The target is a DUF305 domain-containing protein from Methylobacteriaceae.

Target sequence: MVDRGYPLRRLRVKDYNDNDVRFIRGMIPHHEMAIRMASTEIVYGSNPWAKQLALSIKAAQKAEIDQMRAWLTQRGLSESGGGHSM

Starting minibinder sequence: SNDAAANLAINRLYRKPALILVKGLIKEAKKDKSDDAKRFIKRLKRLLKELEEKGDDVDAKAVLREILAAIRSYENREKFGVVIQLLSAMLPN

Co-folded model of the target and the binder:
């Protein structure tokens, strides 16, 4: 939506560019790898401290993935889209 | 550009694992009486102090990267192989 004759500052309210999108999309699979490693330690590990560490890492990584997915969804972006334009 | 507030919120999620990690590393490293272990522990204690004093204002990911660098410089780092792998996956760049 554009005001008569002139883009308003609100039309420029995009707070991101293509590099931001590539960054967020790329970070999700890295976090999923960390979650898999943490899950393996939680299930198969025997050291209580390492398992507690793995649990805390998994929790932080999952919460961050949720935020990154929400960031994409709120902007009408897909997780795996490859477009250079928004 | 990325929202600075969103980046701060994400970074705060890493304070708890950083605290768990640094405390456990100090406890384990104390079993090694070498001078290298003493330098490692001193470095870790400085990072622990930063985590505790800054609370939610701490750059927890930067602290985790410093912990990883400290582990990689530690002569007896082999006993922390799983920790190195977890940190490397958690902090890809």
């Amino acid at each position: 939506m554009v005001d008569r004759g002139y883009p308003l500052r609100r039309l420029r309210v995009k707070d991101y560019n293509d590099n931001d999108v590539r960054f967020i999309r790329g970070m999700i699979p890295h976090h999923e790898m960390a979650i898999r490693m943490a899950s393996t330690e939680i299930v198969y590990g025997s050291n209580p401290w390492a398992k507690q560490l793995a649990l805390s890492i998994k929790a932080a990584q999952k919460a961050e993935i949720d935020q990154m997915r929400a960031w994409l969804t709120q902007r009408g972006l897909s997780e795996s889209g490859g477009g250079h334009s928004m | 550009s990325n929202d600075a507030a969103a980046n701060l919120a994400i970074n705060r999620l890493y304070r708890k694992p950083a605290l768990i990690l640094v405390k456990g590393l100090i406890k384990e490293a104390k079993k090694d009486k070498s001078d290298d272990a003493k330098r490692f522990i001193k470095r870790l204690k400085r990072l622990l102090k930063e985590l505790e004093e800054k609370g939610d204002d701490v750059d927890a990911k930067a602290v985790l990267r410093e912990i990883l660098a400290a582990i990689r410089s530690y002569e007896n780092r082999e006993k922390f192989g799983v920790v190195i792998q977890l940190l490397s996956a958690m902090l890809p760049n």

All structures and outcomes here are model predictions, untested by experiment.

Problem: The first trial makes substitutions Y14W, L21K and M90I in the binder. Do they raise, lower or preserve binding relative to the parent sequence, meaning the best design so far?

Solution: They lower predicted binding sharply, leaving no reliable pose. In the parent, helix 1's Y14 hydrogen-bonds to target Q61 and E64, and L21 rests on target W49 and L53; helix 4's M90 meets target I57 and Q61. Losing the hydroxyl or placing charge against hydrophobic residues could each hurt.

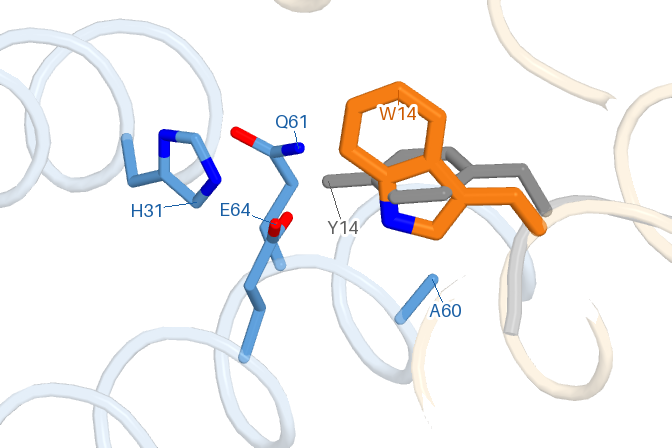
Y14W, overlaid on the parent's pose near target A60, Q61 and E64, with the old side chain gray, the new orange and target residues blue. The close-ups each come from a single predicted structure, whose polar contacts are dashed; the discussion ignores those that don't recur across predictions.

Problem: What are L21Y and A89E likely to do to binding?

Solution: Likely diminish it greatly; the model cannot place this variant with confidence. Tyrosine may crowd target W49 and L53, while glutamate puts a charge where helix 4's small A89 fits against target A34.

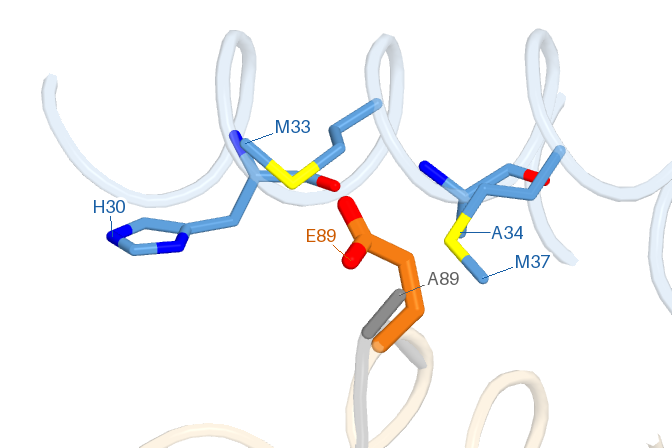
A89E, overlaid on the parent's pose near target H30, M33, A34 and M37.

Problem: Would the binder bind better or worse after K42R?

Solution: Neither; predicted binding is similar, and the parent stays. This helix 2 position keeps its positive charge and makes no lasting target contact with either residue.

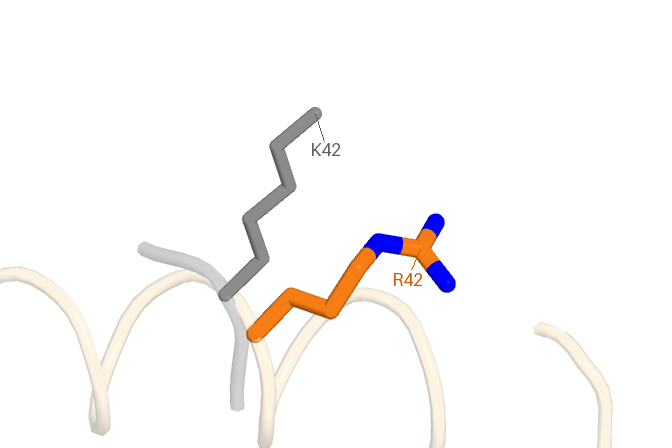
K42R, with no target residue near enough to draw.

Problem: Assess whether the I10M, I20A, L25Q variant is likely to gain or lose affinity.

Solution: Likely to lose a great deal, with no dependable pose. Along the parent's helix 1, I10 lies against target E64 and Q67, I20 against target Q52 and L53, and L25 grazes target W49. Shrinking I20 and making position 25 polar plausibly weaken hydrophobic packing, though no substitution is isolated.

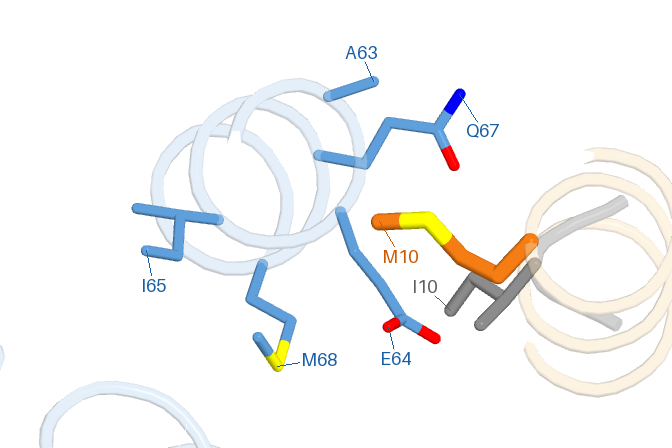
I10M beside target A63, E64, Q67 and M68.

Problem: Is Y14Q with G24A and A89G something I'd regret ordering?

Solution: Probably; predicted binding gets far worse and the pose is uncertain. Glutamine removes the ring lying on target A60 and E64. Alanine adds bulk where helix 1's G24 skims target W49, and glycine removes the methyl touching target A34 and may loosen helix 4.

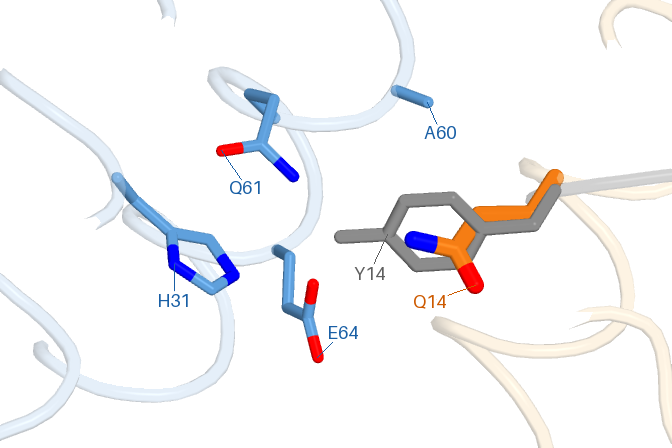
Y14Q, overlaid on the parent's pose near target A60, Q61 and E64.

Problem: Is the combination K61P, Q85W and M90R an upgrade?

Solution: No, a large predicted downgrade, without a trustworthy pose. Proline cannot keep K61's salt bridge to target E64 and may distort helix 3. On helix 4, tryptophan adds bulk where Q85 brushes target M37, and arginine brings charge toward hydrophobic target I57. Any of these could contribute.

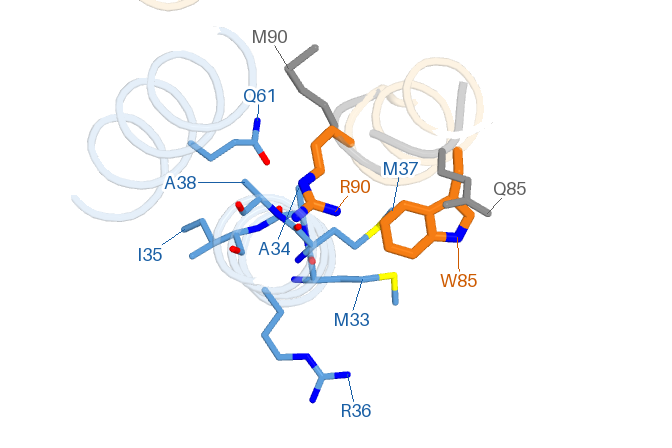
M90R and Q85W, overlaid on the parent's pose near target A34, M37 and Q61.

Problem: Indicate whether P17F, L21P and V82P together raise, lower or preserve binding.

Solution: They lower predicted binding steeply, and no convincing complex emerges. Phenylalanine may be too large where P17 meets target S56. The new prolines could disrupt helices 1 and 4, at L21's contact with target W49 and L53 and at V82, which has no stable contact in the parent.

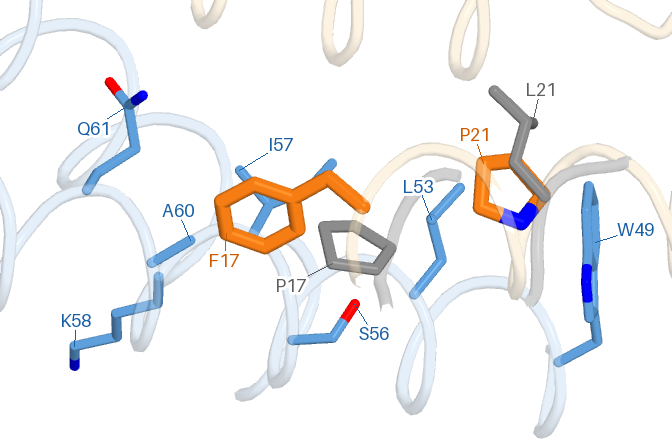
P17F and L21P, overlaid on the parent's pose near target W49, L53, S56 and I57.

Problem: What are I10K and D57N likely to do to binding?

Solution: Likely enhance it greatly, and this variant becomes the parent sequence. K10 gives up isoleucine's packing on target E64 and Q67, and loop position 57 has no persistent contact before or after. Meanwhile, binder A4 gains target I24 and W71, and binder A5 gains target F23. The start of helix 1 may settle differently, or the added net positive charge may help, but neither substitution can be credited alone.

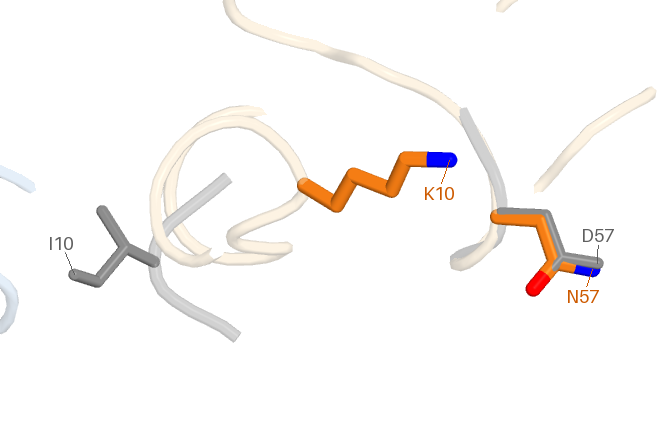
I10K and D57N, with the old binder overlaid on the new pose and no target residue near enough to draw.

Problem: Would the binder bind better or worse after V82K and M90V?

Solution: Worse, the model predicts. V82 now packs against target E41, which lysine only grazes despite its opposite charge. Valine at 90 hardly reaches target I57, suggesting that methionine's length matters. Binder F80 also loses target W49, and new contacts from binder N11 and L86 apparently do not compensate.

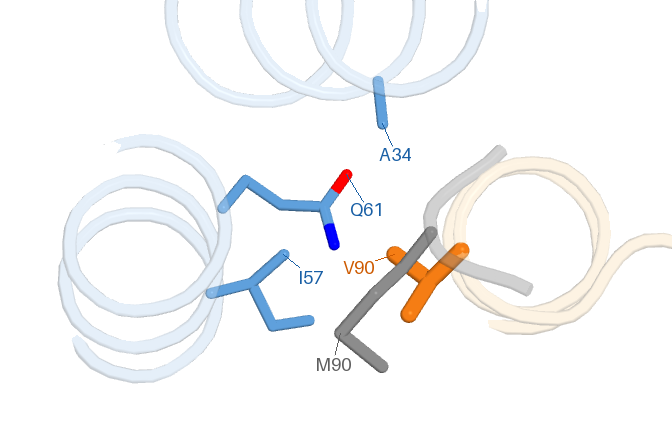
M90V beside target A34, I57 and Q61.

Problem: Assess whether the I20V variant is likely to gain or lose affinity.

Solution: Likely to lose much of it. Valine keeps both the backbone hydrogen bond to target W49 and the packing on target Q52 and L53, although binder F80 loses W49. The shorter side chain may fill this site less well, but the contacts hardly explain so large a drop.

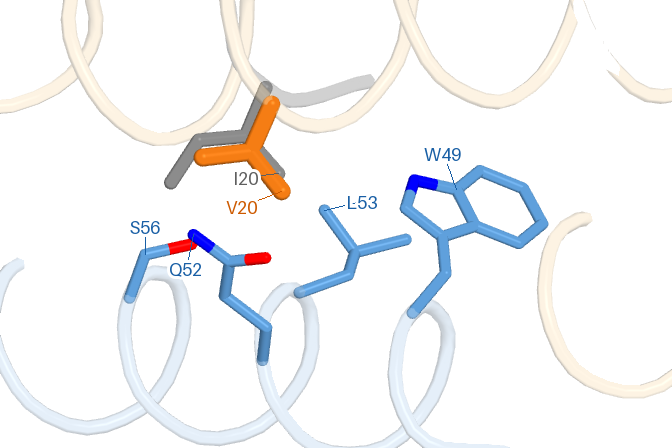
I20V beside target W49, Q52, L53 and S56.

Problem: Is L21A something I'd regret ordering?

Solution: No, it improves predicted binding and joins the parent sequence. Alanine keeps leucine's contact with target L53 while giving up W49. A small residue that favors helices may let the surfaces fit more comfortably, though the contacts alone show no gain.

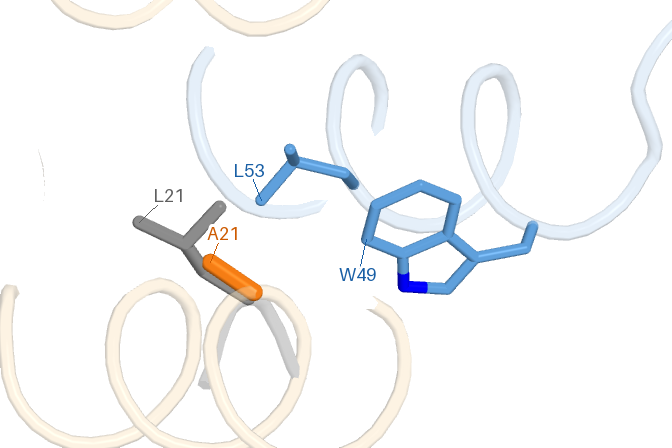
L21A beside target W49 and L53.

Problem: Is the combination D3L, Y14F and K61Y an upgrade?

Solution: No, a large predicted downgrade. Phenylalanine still lies on target A60 and E64 but loses the hydrogen bonds to Q61 and E64, and Y61 trades the salt bridge to target E64 for a hydrogen bond. These losses probably outweigh both removing D3's like charge near target D20 and the new packing by binder P17 and E28.

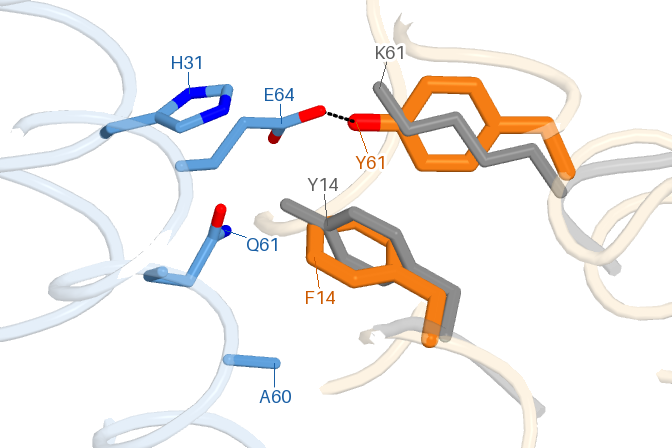
Y14F and K61Y beside target A60, Q61 and E64.

Problem: Indicate whether L13S with V82R raises, lowers or preserves binding.

Solution: The pair lowers predicted binding. On helix 1, L13 covers target A60, A63 and E64, whereas serine reaches only A60. R82 gains a salt bridge to target E41 and a hydrogen bond to target M37's backbone. The lost hydrophobic cover may cost more than these bonds return, though arginine could carry its own penalty.

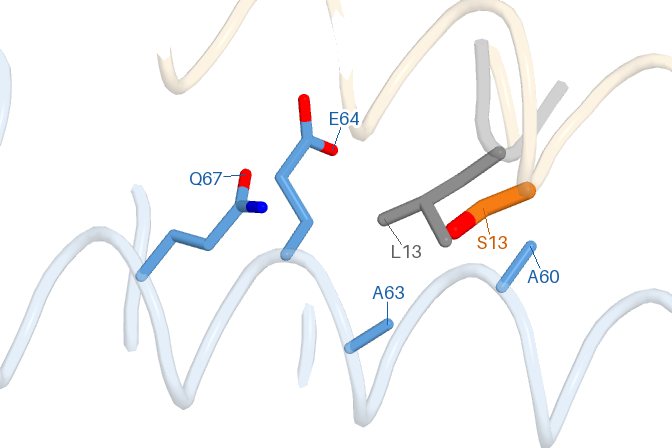
L13S beside target A60, A63, E64 and Q67.

Problem: What's Y14H likely to do to binding?

Solution: Likely diminish it. Histidine retains packing on target A60 and E64 and the hydrogen bond to Q61, but loses the bond to E64; binder L13 also slips off E64. This lone substitution suggests that tyrosine's reach and hydroxyl matter, consistent with the tryptophan, glutamine and phenylalanine variants.

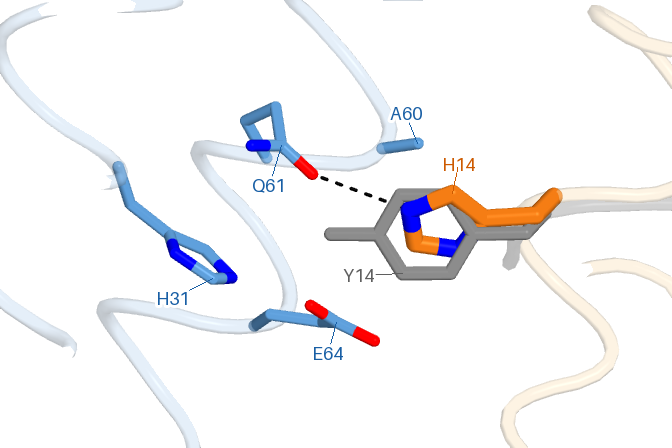
Y14H beside target H31, A60, Q61 and E64.

Problem: Would the binder bind better or worse after A6V, K10I and P17T?

Solution: Better, by prediction, and all three enter the parent sequence. V6 reaches target Q67, which alanine did not, and the restored I10 packs on target A63, E64 and Q67. Where proline simply rested on target S56, T17 hydrogen-bonds to its side chain and backbone, and may also regularize helix 1.

Binder N7 gains a hydrogen bond to target Q67, while binder L13 and L86 add target A59 and I57, respectively. Binder A4 and A5 release target I24 and F23, and D3 no longer sits near target D20. The credit is shared, but lysine at 10 is evidently not essential.

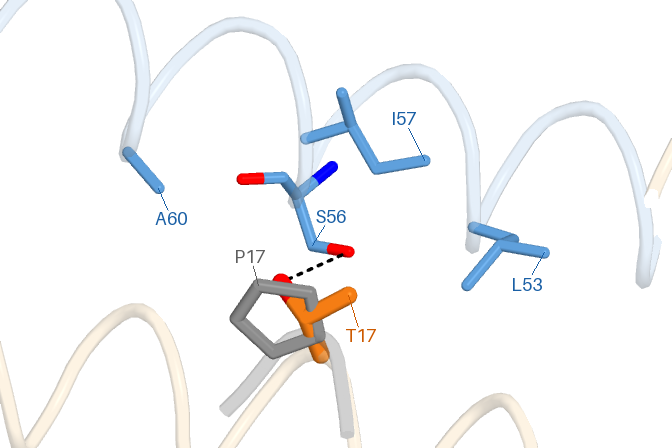
P17T beside target L53, S56, I57 and A60.

Problem: Assess whether the L86E, A89L variant is likely to gain or lose affinity.

Solution: Likely to lose substantially. Helix 4's L86 nestles among target M37, A38 and I57; glutamate keeps only I57 and brings negative charge near target E41, which binder V82 stops touching. L89 adds target M33 to alanine's contacts with A34 and M37. Repulsion and lost packing are plausible causes, though crowding by L89 is possible too.

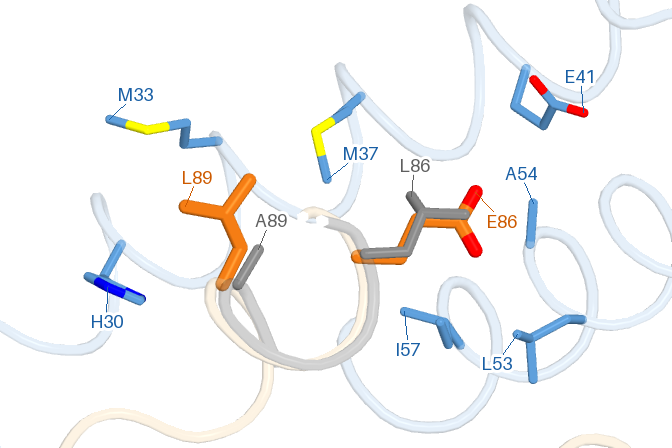
L86E and A89L beside target M33, M37, E41 and I57.

The best design overall carries A6V, P17T, L21A and D57N, with position 10 back to isoleucine. It has a confidently modelled interface and is predicted to bind far better than the start.

Final sequence: SNDAAVNLAINRLYRKTALIAVKGLIKEAKKDKSDDAKRFIKRLKRLLKELEEKGDNVDAKAVLREILAAIRSYENREKFGVVIQLLSAMLPN

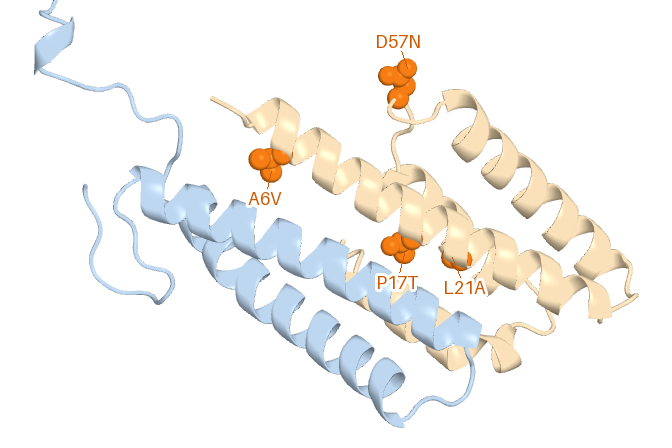
The final complex, with the target pale blue, the binder pale orange and side chains that differ from the start as orange spheres.

The predictions favor a binder whose helices 1 and 4 lay mostly hydrophobic side chains against the target's helices. On helix 1, V6, I10 and L13 cover the target from A59 to Q67, isoleucine at 20 meets target Q52 and L53, and a small alanine suits position 21. On helix 4, V82 meets target E41, while L86, a compact A89 and a long M90 cover target A34, M37, A38 and I57.

The favored polar contacts are binder Y14 to target Q61 and E64, binder K61 to target E64, binder T17 to target S56, and binder N7 to target Q67. The clearest changes to avoid are I20V and Y14H, each unfavorable alone. Combined substitutions also caution against shortening L13 or M90, adding prolines within helices, placing charge against hydrophobic patches, and putting an acidic residue near target E41.